# Nanobody mutations against a DUF2769 domain-containing protein from Methanomicrobiales

Target sequence: MDRFETFMTGFRSLGHGARAESLADLEPECCCPECPTYNDCTEGAGERLYCLVGRSFGCVTEDLGCVCPGCAVHRELDLQYRDYCLKGPEAARRYERSLP

Starting nanobody, numbered sequentially rather than by an antibody scheme: QVQLQESGGGLVQAGGSLRLSCAASGSIFKAKFTGWYRQAPGKQRELVAAILRSGGLYYANSVKGRFTISRDNAANTVYLQMNSLKPEDTAVYYCNVRMELEKPSRSQYWGQGTQVTVSS

Here is the predicted structure of the unmutated complex.
């Protein structure tokens, strides 16, 4: 079981407030604001941690490159994918891969 | 405001090495993103390597283990060391720097590009 699976097992057992705190602990390590695809809209909306919370709700309109593999959160949680802001969070991507 | 000048491109045989340089007209050590893109004819520009302000490094899968990005803050220069070059690496290489400004749309700077041609 990798670190993402361990993290998600604990995370899914938390109430809403505790989940928010868990995400807030990771925000300082999130590289999304440094990404070339991140823009004025995403900054104004405070979008972070697409890898955990899911894709952008309309702020991301073009792919100018993805730096997720160089992100501390990506490394710490053994994340396997990229382009989360466009394609959805790690958990959904792993679920999709497991389907026949 | 910041001007970028690439150099170091040229013609090289497969298996060879080149070092690209991107000289900036001002300080870039606090840039949130410093990266190299490349564009081959008929293809979209792609991100090859980057240094984040956080210290994170990014490499495209096609260049991992062969290319190394680095930055000399005193010289305001970004480098791309390209080893074990393949014909597939043939492209115009562009330096890109993104700064923290009040208006992110004005925080991005590009060089004019340098041609890299790898012959078999």
């Amino acid at each position: 079981m990798d670190r993402f699976e361990t993290f998600m097992t604990g995370f899914r057992s938390l109430g809403h407030g505790a989940r928010a705190e868990s995400l807030a602990d990771l925000e300082p390590e999130c590289c999304c604001p440094e990404c070339p695809t991140y823009n004025d809209c995403t900054e104004g909306a405070g979008e972070r941690l697409y890898c955990l919370v899911g894709r952008s709700f309309g702020c991301v309109t073009e792919d100018l490159g993805c730096v997720c593999p160089g992100c501390a959160v990506h490394r710490e949680l053994d994340l396997q994918y990229r382009d989360y802001c466009l394609k959805g969070p790690e958990a959904a991507r792993r679920y999709e891969r497991s389907l026949p | 405001q910041v001007q970028l000048q690439e150099s170091g491109g040229g013609l090289v045989q497969a298996g060879g090495s080149l070092r690209l340089s991107c000289a900036a007209s001002g300080s870039i050590f606090k840039a949130k993103f410093t990266g190299w893109y490349r564009q081959a004819p008929g293809k979209q520009r792609e991100l090859v390597a980057a240094i984040l302000r956080s210290g994170g490094l990014y490499y495209a899968n096609s260049v991992k283990g062969r290319f190394t990005i680095s930055r000399d803050n005193a010289a305001n220069t970004v480098y791309l060391q390209m080893n074990s070059l393949k014909p597939e690496d043939t492209a115009v290489y562009y330096c890109n720097v993104r700064m923290e400004l009040e208006k992110p749309s004005r925080s991005q700077y590009w060089g004019q590009g340098t041609q890299v041609t790898v012959s078999s």

All structures and binding outcomes here were predicted by computer, not measured.

## Tyr58Val

The first mutant put valine in place of Tyr58, a CDR2 residue that lay against the target's Cys66, Val67 and Pro69 and hydrogen-bonded to its Arg82. The mutation greatly boosted predicted affinity, and this design became the incumbent.

Valine kept only the Val67 contact. Nearby, the binder's Leu52 reached the target's Gly70, while Leu52 and Ser54 both lost hold of its Glu34. Those contacts hardly explain the gain, though a compact hydrocarbon may fit beside Val67 more easily than a large ring.

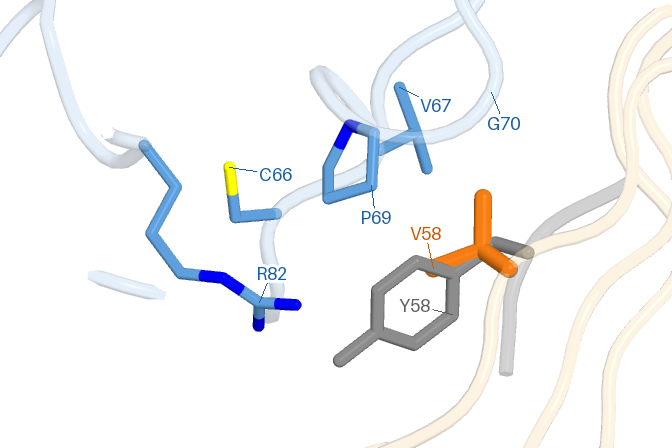
Valine in place of Tyr58 near the target's Cys66, Val67, Pro69 and Arg82, with the old side chain gray, the new one orange and target residues blue. Only one of the repeated predictions is pictured each time, with dashes for its possible hydrogen bonds; the description keeps to bonds found in a majority of the models.

## Gly56Lys

Lysine went in place of Gly56, which grazed the target's Gly70 from CDR2. With this mutation, the binder was expected to bind far less tightly, so glycine stayed.

Lysine only brushed the target's Gly70 and Ala72. The pose shifted, pulling the binder's Leu52 off the target's Cys31 and Gly70. The turn may need glycine's flexibility or small size.

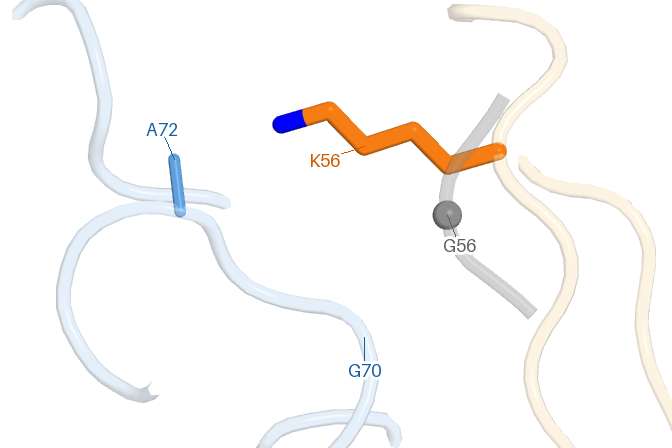
Lysine in place of Gly56, beside the target's Gly70 and Ala72.

## Phe33Asn, Leu57Gly and Arg98Lys

This mutant had asparagine in place of Phe33, glycine in place of Leu57 and lysine in place of Arg98. Phe33, in CDR1, had covered the target's Pro36 and Val67, Leu57 had skimmed its Pro69 and Gly70, and Arg98, in CDR3, had leaned on its Pro36. The combination badly hurt predicted binding and was dropped.

No reliable complex emerged. A small polar amide would cover proline and valine poorly, but any of the three mutations could have contributed.

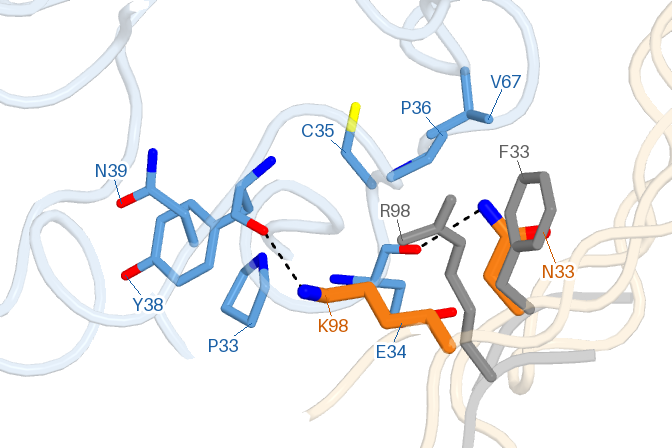
Lysine in place of Arg98 and asparagine in place of Phe33, around the target's Pro36 and Val67.

## Phe33Ile, Val58Tyr and Arg98Leu

Next came isoleucine in place of Phe33, tyrosine in place of Val58 and leucine in place of Arg98, all at residues resting on the target's Pro36 or Val67. The mutations severely compromised predicted affinity, leaving the incumbent unchanged.

The binder could not be placed with confidence. Restoring tyrosine undid the earlier beneficial mutation, so the other two cannot be judged separately.

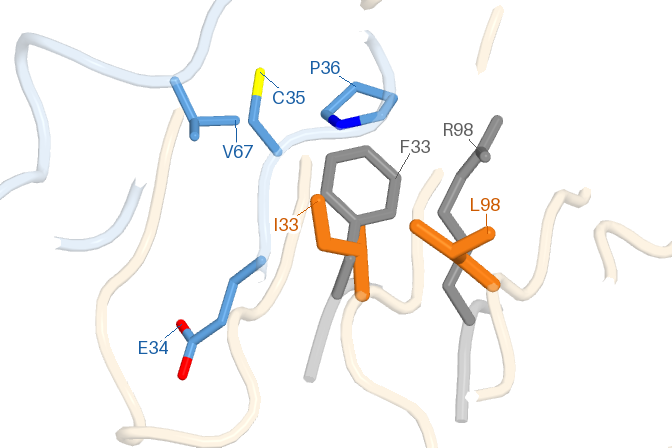
Isoleucine in place of Phe33 and leucine in place of Arg98, near the target's Pro36 and Val67.

## Tyr59Gln

Glutamine was tried in place of Tyr59, a CDR2 residue in faint contact with the target's Arg82. The binder was expected to bind about as tightly, and the incumbent stood.

Glutamine made no lasting contact, while the binder's Arg98 gained a hydrogen bond to the target's Pro36 backbone. The ring at position 59 apparently contributed little.

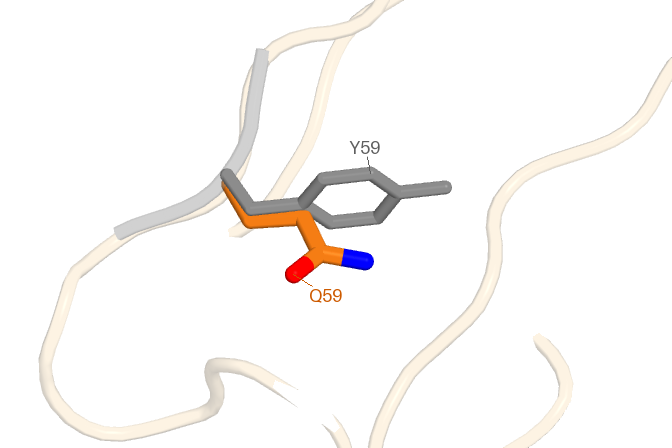
Glutamine in place of Tyr59, with no target residue close enough to draw.

## Phe33Gln and Tyr59Lys

Glutamine in place of Phe33, which sat on the target's Pro36 and Val67, was paired with lysine in place of Tyr59, at the fringe near its Arg82. The pair greatly weakened modelled binding and was discarded.

There was no dependable pose. Since position 59 had tolerated glutamine, losing the Phe33 ring was the likelier cause, although lysine near an arginine could also be unfavorable.

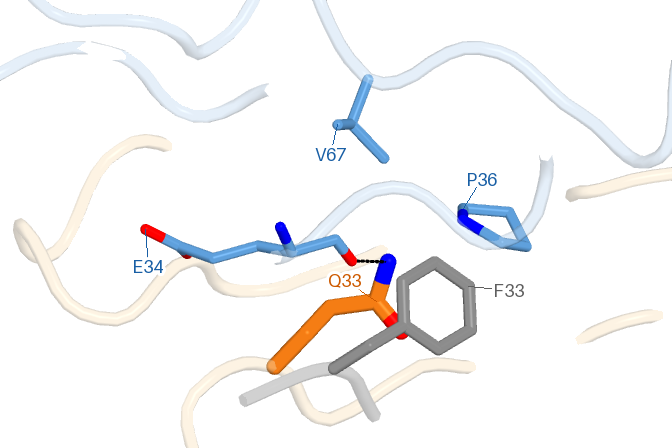
Glutamine in place of Phe33, by the target's Glu34, Pro36 and Val67.

## Phe33Ala, Leu52Phe and Tyr59Phe

This mutant carried alanine in place of Phe33, phenylalanine in place of Leu52 and phenylalanine in place of Tyr59. Phe33 had contacted the target's Pro36 and Val67, Leu52 in CDR2 its Cys31, Val67 and Gly70, and Tyr59 just the edge of its Arg82. Predicted affinity fell sharply, and nothing was kept.

The prediction settled on no clear arrangement. Shrinking one side chain over the target's Val67 while enlarging another may have left both a gap and a clash.

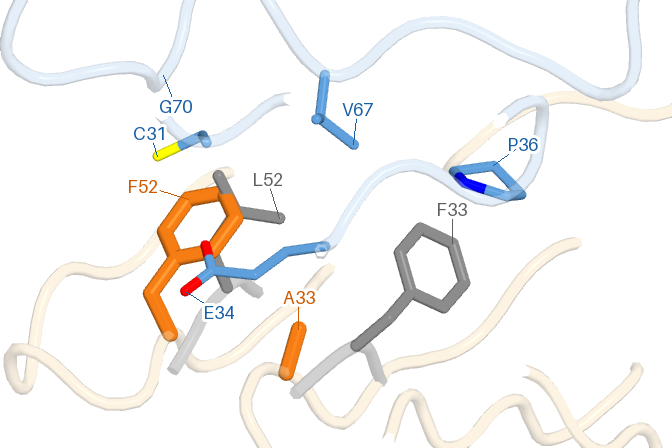
Phenylalanine in place of Leu52 and alanine in place of Phe33, near the target's Cys31, Pro36 and Val67.

## Leu57Ile, Arg98Ile and Ser105Arg

Isoleucine went in place of both Leu57 and Arg98, and arginine in place of Ser105. Leu57 had grazed the target's Pro69 and Gly70, Arg98 had rested on its Pro36, and Ser105 in CDR3 had hydrogen-bonded to its Asp40. The binder was expected to bind more tightly and became the incumbent.

Ile57 skimmed the target's Gly70, Ile98 kept the Pro36 contact, and Arg105 only brushed Asp40. The binder's Leu52 and Ser54 regained the target's Glu34, while Lys103 and Pro104 lost contact with its Asp40 and Asn39, respectively. Isoleucine plausibly suited the nonpolar proline ring, but no mutation was isolated.

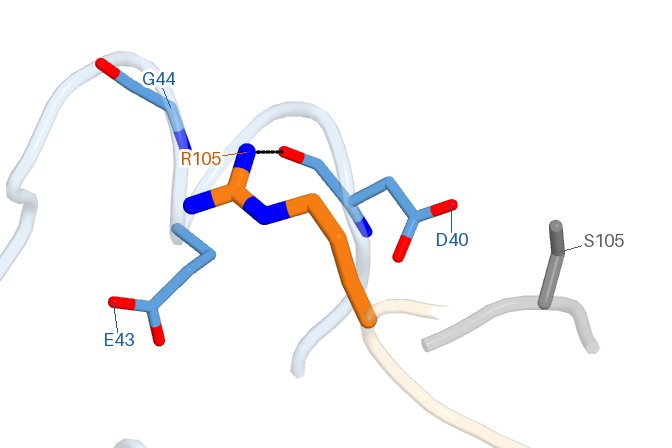
Arginine in place of Ser105 near the target's Asp40, Glu43 and Gly44, with the old binder laid onto the new pose.

## Lys32Ile and Arg53Lys

Here isoleucine stood in place of Lys32, and lysine in place of Arg53. Lys32 in CDR1 had lain along the target's Glu34 and hydrogen-bonded to its Pro33 backbone, while Arg53 in CDR2 had only grazed Glu34. The pair neither helped nor hurt predicted binding appreciably and was not adopted.

Both new residues still met Glu34, but the hydrogen bond vanished, and the binder's Glu100 came near the like-charged Glu43 of the target. Hydrocarbon contact may have mattered more at position 32 than that bond.

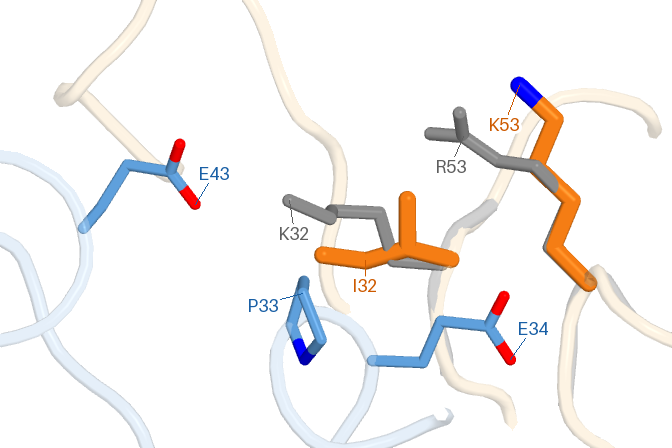
Isoleucine in place of Lys32 and lysine in place of Arg53, near the target's Pro33, Glu34 and Glu43.

## Lys32Ile, Glu100Arg and Glu102Asp

Isoleucine in place of Lys32, which touched the target's Pro33 and Glu34, was combined with arginine in place of Glu100 and aspartate in place of Glu102, two CDR3 residues without stable contacts. The mutations largely spared predicted affinity, and the incumbent remained.

Ile32 stayed on the target's Glu34 and Asp102 made no steady contact. Arg100 formed a salt bridge with the target's Glu43 and a hydrogen bond to its Pro33 backbone, perhaps only replacing what Lys32 had supplied.

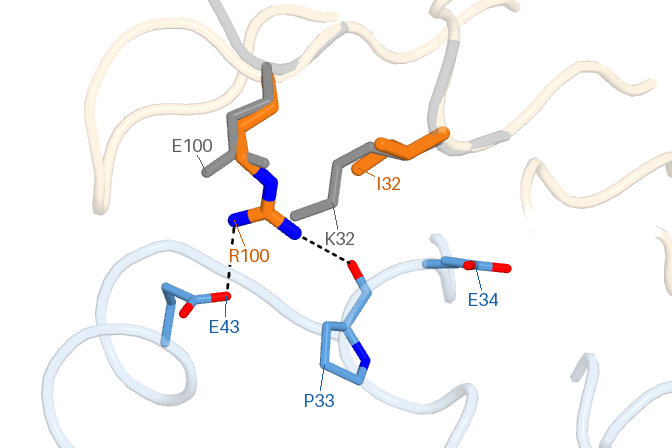
Isoleucine in place of Lys32 and arginine in place of Glu100, by the target's Pro33, Glu34 and Glu43.

## Thr34Leu

Leucine was put in place of Thr34, a CDR1 residue with no consistent target contact. The binder was expected to bind about as tightly, so threonine stayed.

Leucine found no partner either, suggesting that this position lay outside the interface.

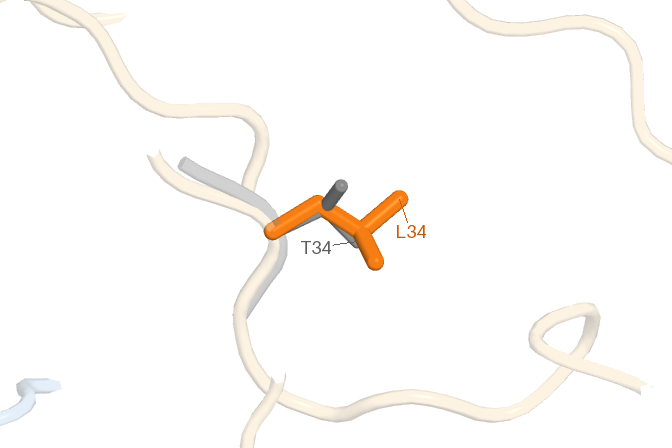
Leucine in place of Thr34, too far from the target for any of its residues to be drawn.

## Lys30Gly, Glu100Arg and Glu102Asp

This mutant had glycine in place of Lys30 in CDR1, arginine in place of Glu100 and aspartate in place of Glu102. None of the old residues touched the target steadily. The combination hurt computed binding badly and was set aside.

The new residues made no steady contacts either, Arg100 included. The CDR3 pair had been tolerated alongside Ile32, so glycine may have loosened CDR1, or Arg100 may have clashed with the retained Lys32. The contacts did not settle it.

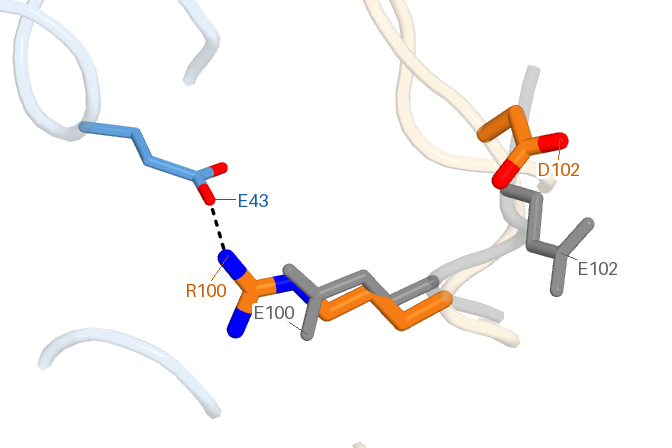
Aspartate in place of Glu102 and arginine in place of Glu100, with the target's Glu43.

## Lys32His, Ser54Gly and Gly56Asp

Histidine went in place of Lys32, glycine in place of Ser54 and aspartate in place of Gly56. Lys32 had engaged the target's Pro33 and Glu34, Ser54 had hydrogen-bonded to Glu34 through backbone and side chain, and Gly56 had skimmed Gly70. The mutations strongly compromised predicted affinity and were rejected.

His32 kept only the Glu34 contact, and Gly54 lost both hydrogen bonds. Asp56 pressed against the target's Gly70 and formed a salt bridge with its Arg75, which apparently could not offset the losses or a disturbed CDR2 turn.

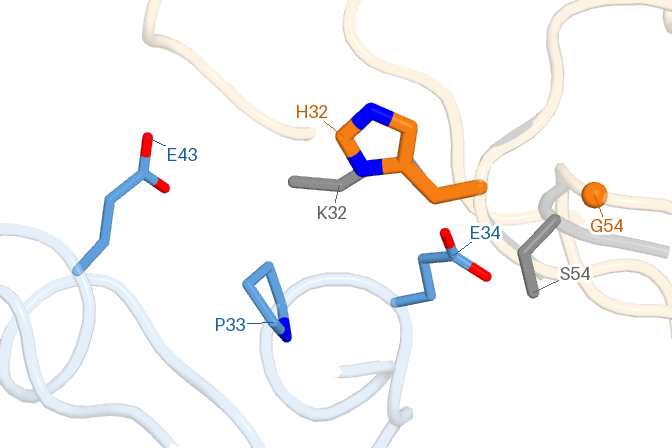
Histidine in place of Lys32 and glycine in place of Ser54, near the target's Pro33, Glu34 and Glu43.

## Phe33Leu and Ser54Thr

Leucine in place of Phe33, which spanned the target's Pro36 and Val67, came with threonine in place of Ser54, a hydrogen-bond partner of its Glu34. The binder was expected to bind much less tightly, and the incumbent held.

Leu33 reached Pro36 but not Val67, and Thr54 merely grazed Glu34, despite keeping a hydroxyl. The binder's Arg53 gained a salt bridge with that glutamate, but shape at positions 33 and 54 probably counted for more.

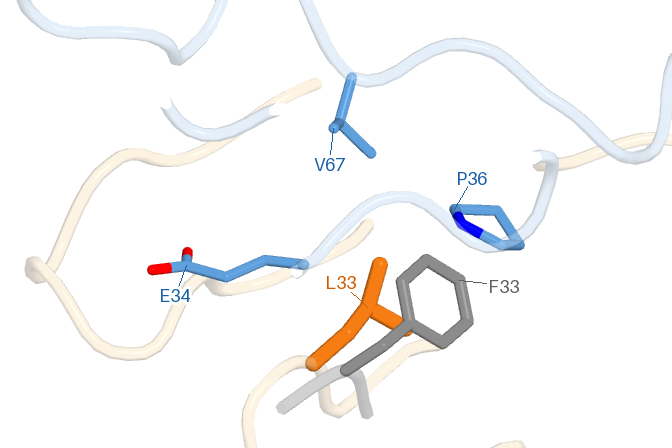
Leucine in place of Phe33, beside the target's Glu34, Pro36 and Val67.

## Leu52Tyr, Arg53Lys and Gly56Leu

CDR2 received tyrosine in place of Leu52, lysine in place of Arg53 and leucine in place of Gly56. Leu52 had nestled against the target's Cys31, Glu34 and Val67, while the other two lightly touched its Glu34 and Gly70, respectively. The set did great harm to predicted binding and was dropped.

No trustworthy pose was found. Lys53 had been tolerated before, so added bulk at 52 or 56 was the more plausible cause.

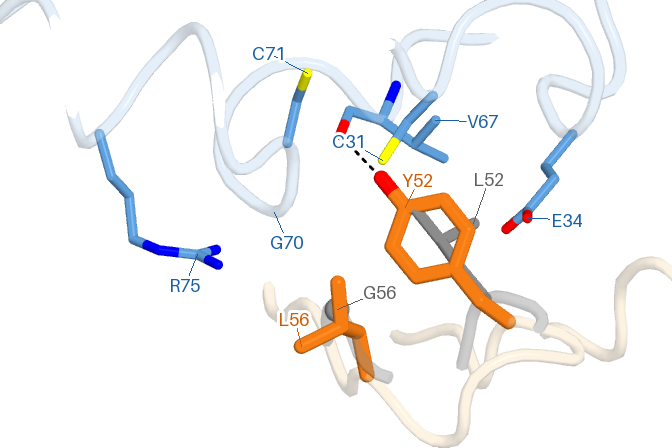
Tyrosine in place of Leu52 and leucine in place of Gly56, near the target's Cys31, Val67, Gly70 and Arg75.

## Leu52Trp and Arg53Asn

Tryptophan was tried in place of Leu52, which contacted the target's Cys31, Glu34 and Val67, with asparagine in place of Arg53, at the edge of Glu34. The mutations cut predicted affinity steeply, and neither was retained.

The binder's placement was again uncertain. An indole may be too large for the space leucine filled, though asparagine could share the blame.

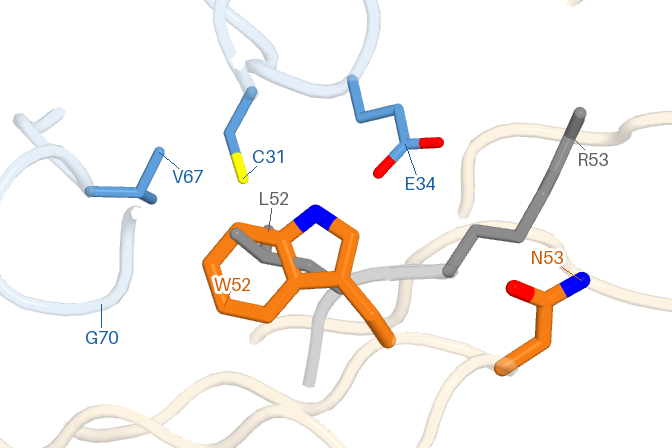
Tryptophan in place of Leu52 and asparagine in place of Arg53, by the target's Cys31, Glu34 and Val67.

## Lys32Thr and Ile57Thr

Threonine went in place of both Lys32, a partner of the target's Pro33 and Glu34, and Ile57, which skimmed its Gly70. The binder was expected to bind far more weakly, so the incumbent stayed.

Both threonines kept the light or packing contacts of their predecessors, but the Pro33 hydrogen bond went, and the binder's Glu100 approached the target's Glu43. The tolerated mutant with Ile32 and Lys53 showed the same changes, so reduced hydrocarbon surface was a more plausible explanation.

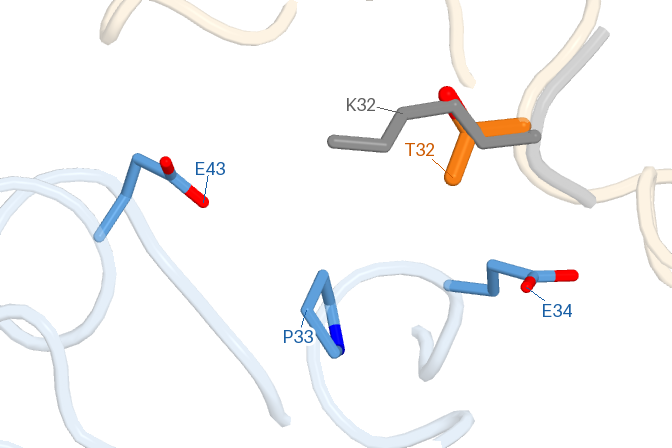
Threonine in place of Lys32, near the target's Pro33, Glu34 and Glu43.

## Lys32Asn, Leu52Thr and Arg106Trp

This mutant had asparagine in place of Lys32, threonine in place of Leu52 and tryptophan in place of Arg106. Lys32 had touched the target's Pro33 and Glu34, and Leu52 its Cys31, Glu34 and Val67. Arg106 in CDR3 had lain against its Tyr38 and Asn39, hydrogen-bonding to the Cys35 and Tyr38 backbones. The combination severely hurt modelled binding and was discarded.

No convincing complex formed. Tryptophan cannot reproduce arginine's spread of hydrogen-bond donors, but three interface residues had changed at once.

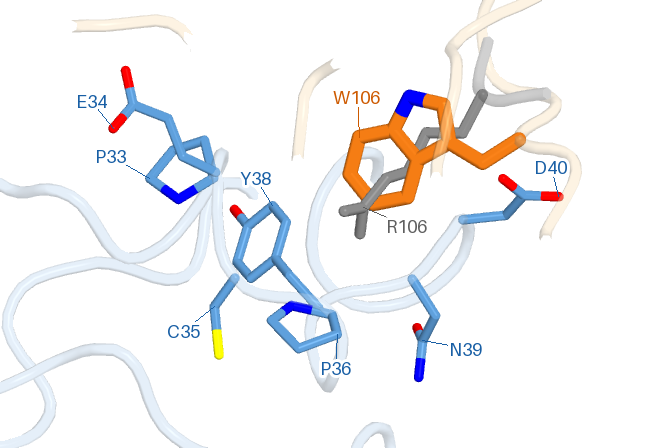
Tryptophan in place of Arg106, near the target's Cys35, Tyr38 and Asn39.

## Arg53Lys and Gln108Ser

Lysine went in place of Arg53, which grazed the target's Glu34, and serine in place of Gln108, a CDR3 residue with no stable contact. The mutations boosted predicted affinity, making this the incumbent.

Lys53 now lay firmly against the target's Glu34, and the binder's Arg106 gained a hydrogen bond to its Pro33 backbone. Ser108 had no steady partner. Lysine had brought no gain alongside Ile32, so the benefit may have depended on keeping Lys32 or on serine reshaping CDR3.

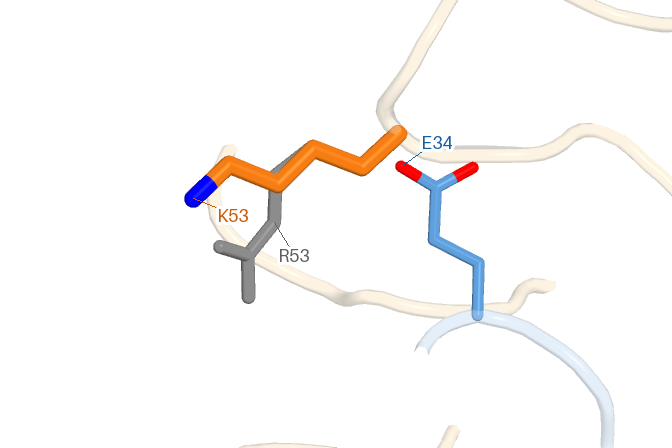
Lysine in place of Arg53, next to the target's Glu34.

## What the target wants from a binder

The best design overall carried Lys53, Ile57, Val58, Ile98, Arg105 and Ser108. It was predicted to bind far better than the start, with a confidently modelled interface.

Final sequence: QVQLQESGGGLVQAGGSLRLSCAASGSIFKAKFTGWYRQAPGKQRELVAAILKSGGIVYANSVKGRFTISRDNAANTVYLQMNSLKPEDTAVYYCNVIMELEKPRRSSYWGQGTQVTVSS

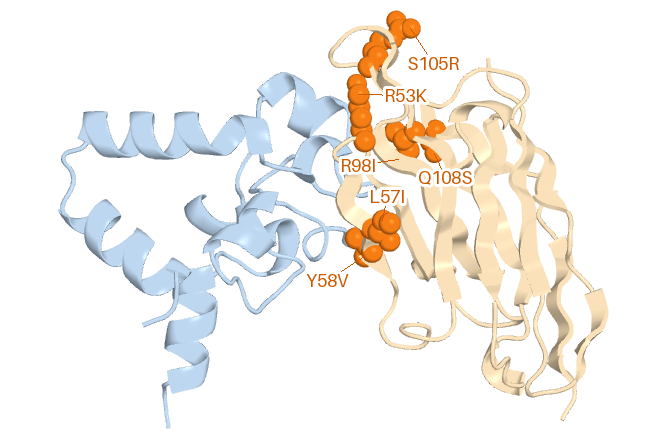
The final complex, with the target pale blue, the binder pale orange and side chains that differ from the start as orange spheres.

The predictions favored well-fitted nonpolar side chains over the target's Cys31, Pro36 and Val67: phenylalanine at binder position 33, leucine at 52, valine at 58 and isoleucine at 98. Valine was the only gain shown in isolation. Every mutant altering Phe33 or Leu52 fared far worse, though always alongside other mutations.

Around the target's Glu34, they favored serine at 54 for hydrogen bonding, with lysine at 53 and lysine or isoleucine at 32 for packing. The binder's Arg106 supplied hydrogen bonds to the target's Pro33, Cys35 and Asp40, and Lys103 paired with its Glu43 despite lying near its Arg48. Framework residues Tyr37 and Leu47, never varied, met the target's Leu64 backbone and Gly65.

The predictions argued against replacing Gly56, putting aromatic bulk at 52, restoring tyrosine at 58 or making position 33 smaller or polar. They also gave little reason to chase salt bridges, since new ones appeared in mutants that fared no better or far worse.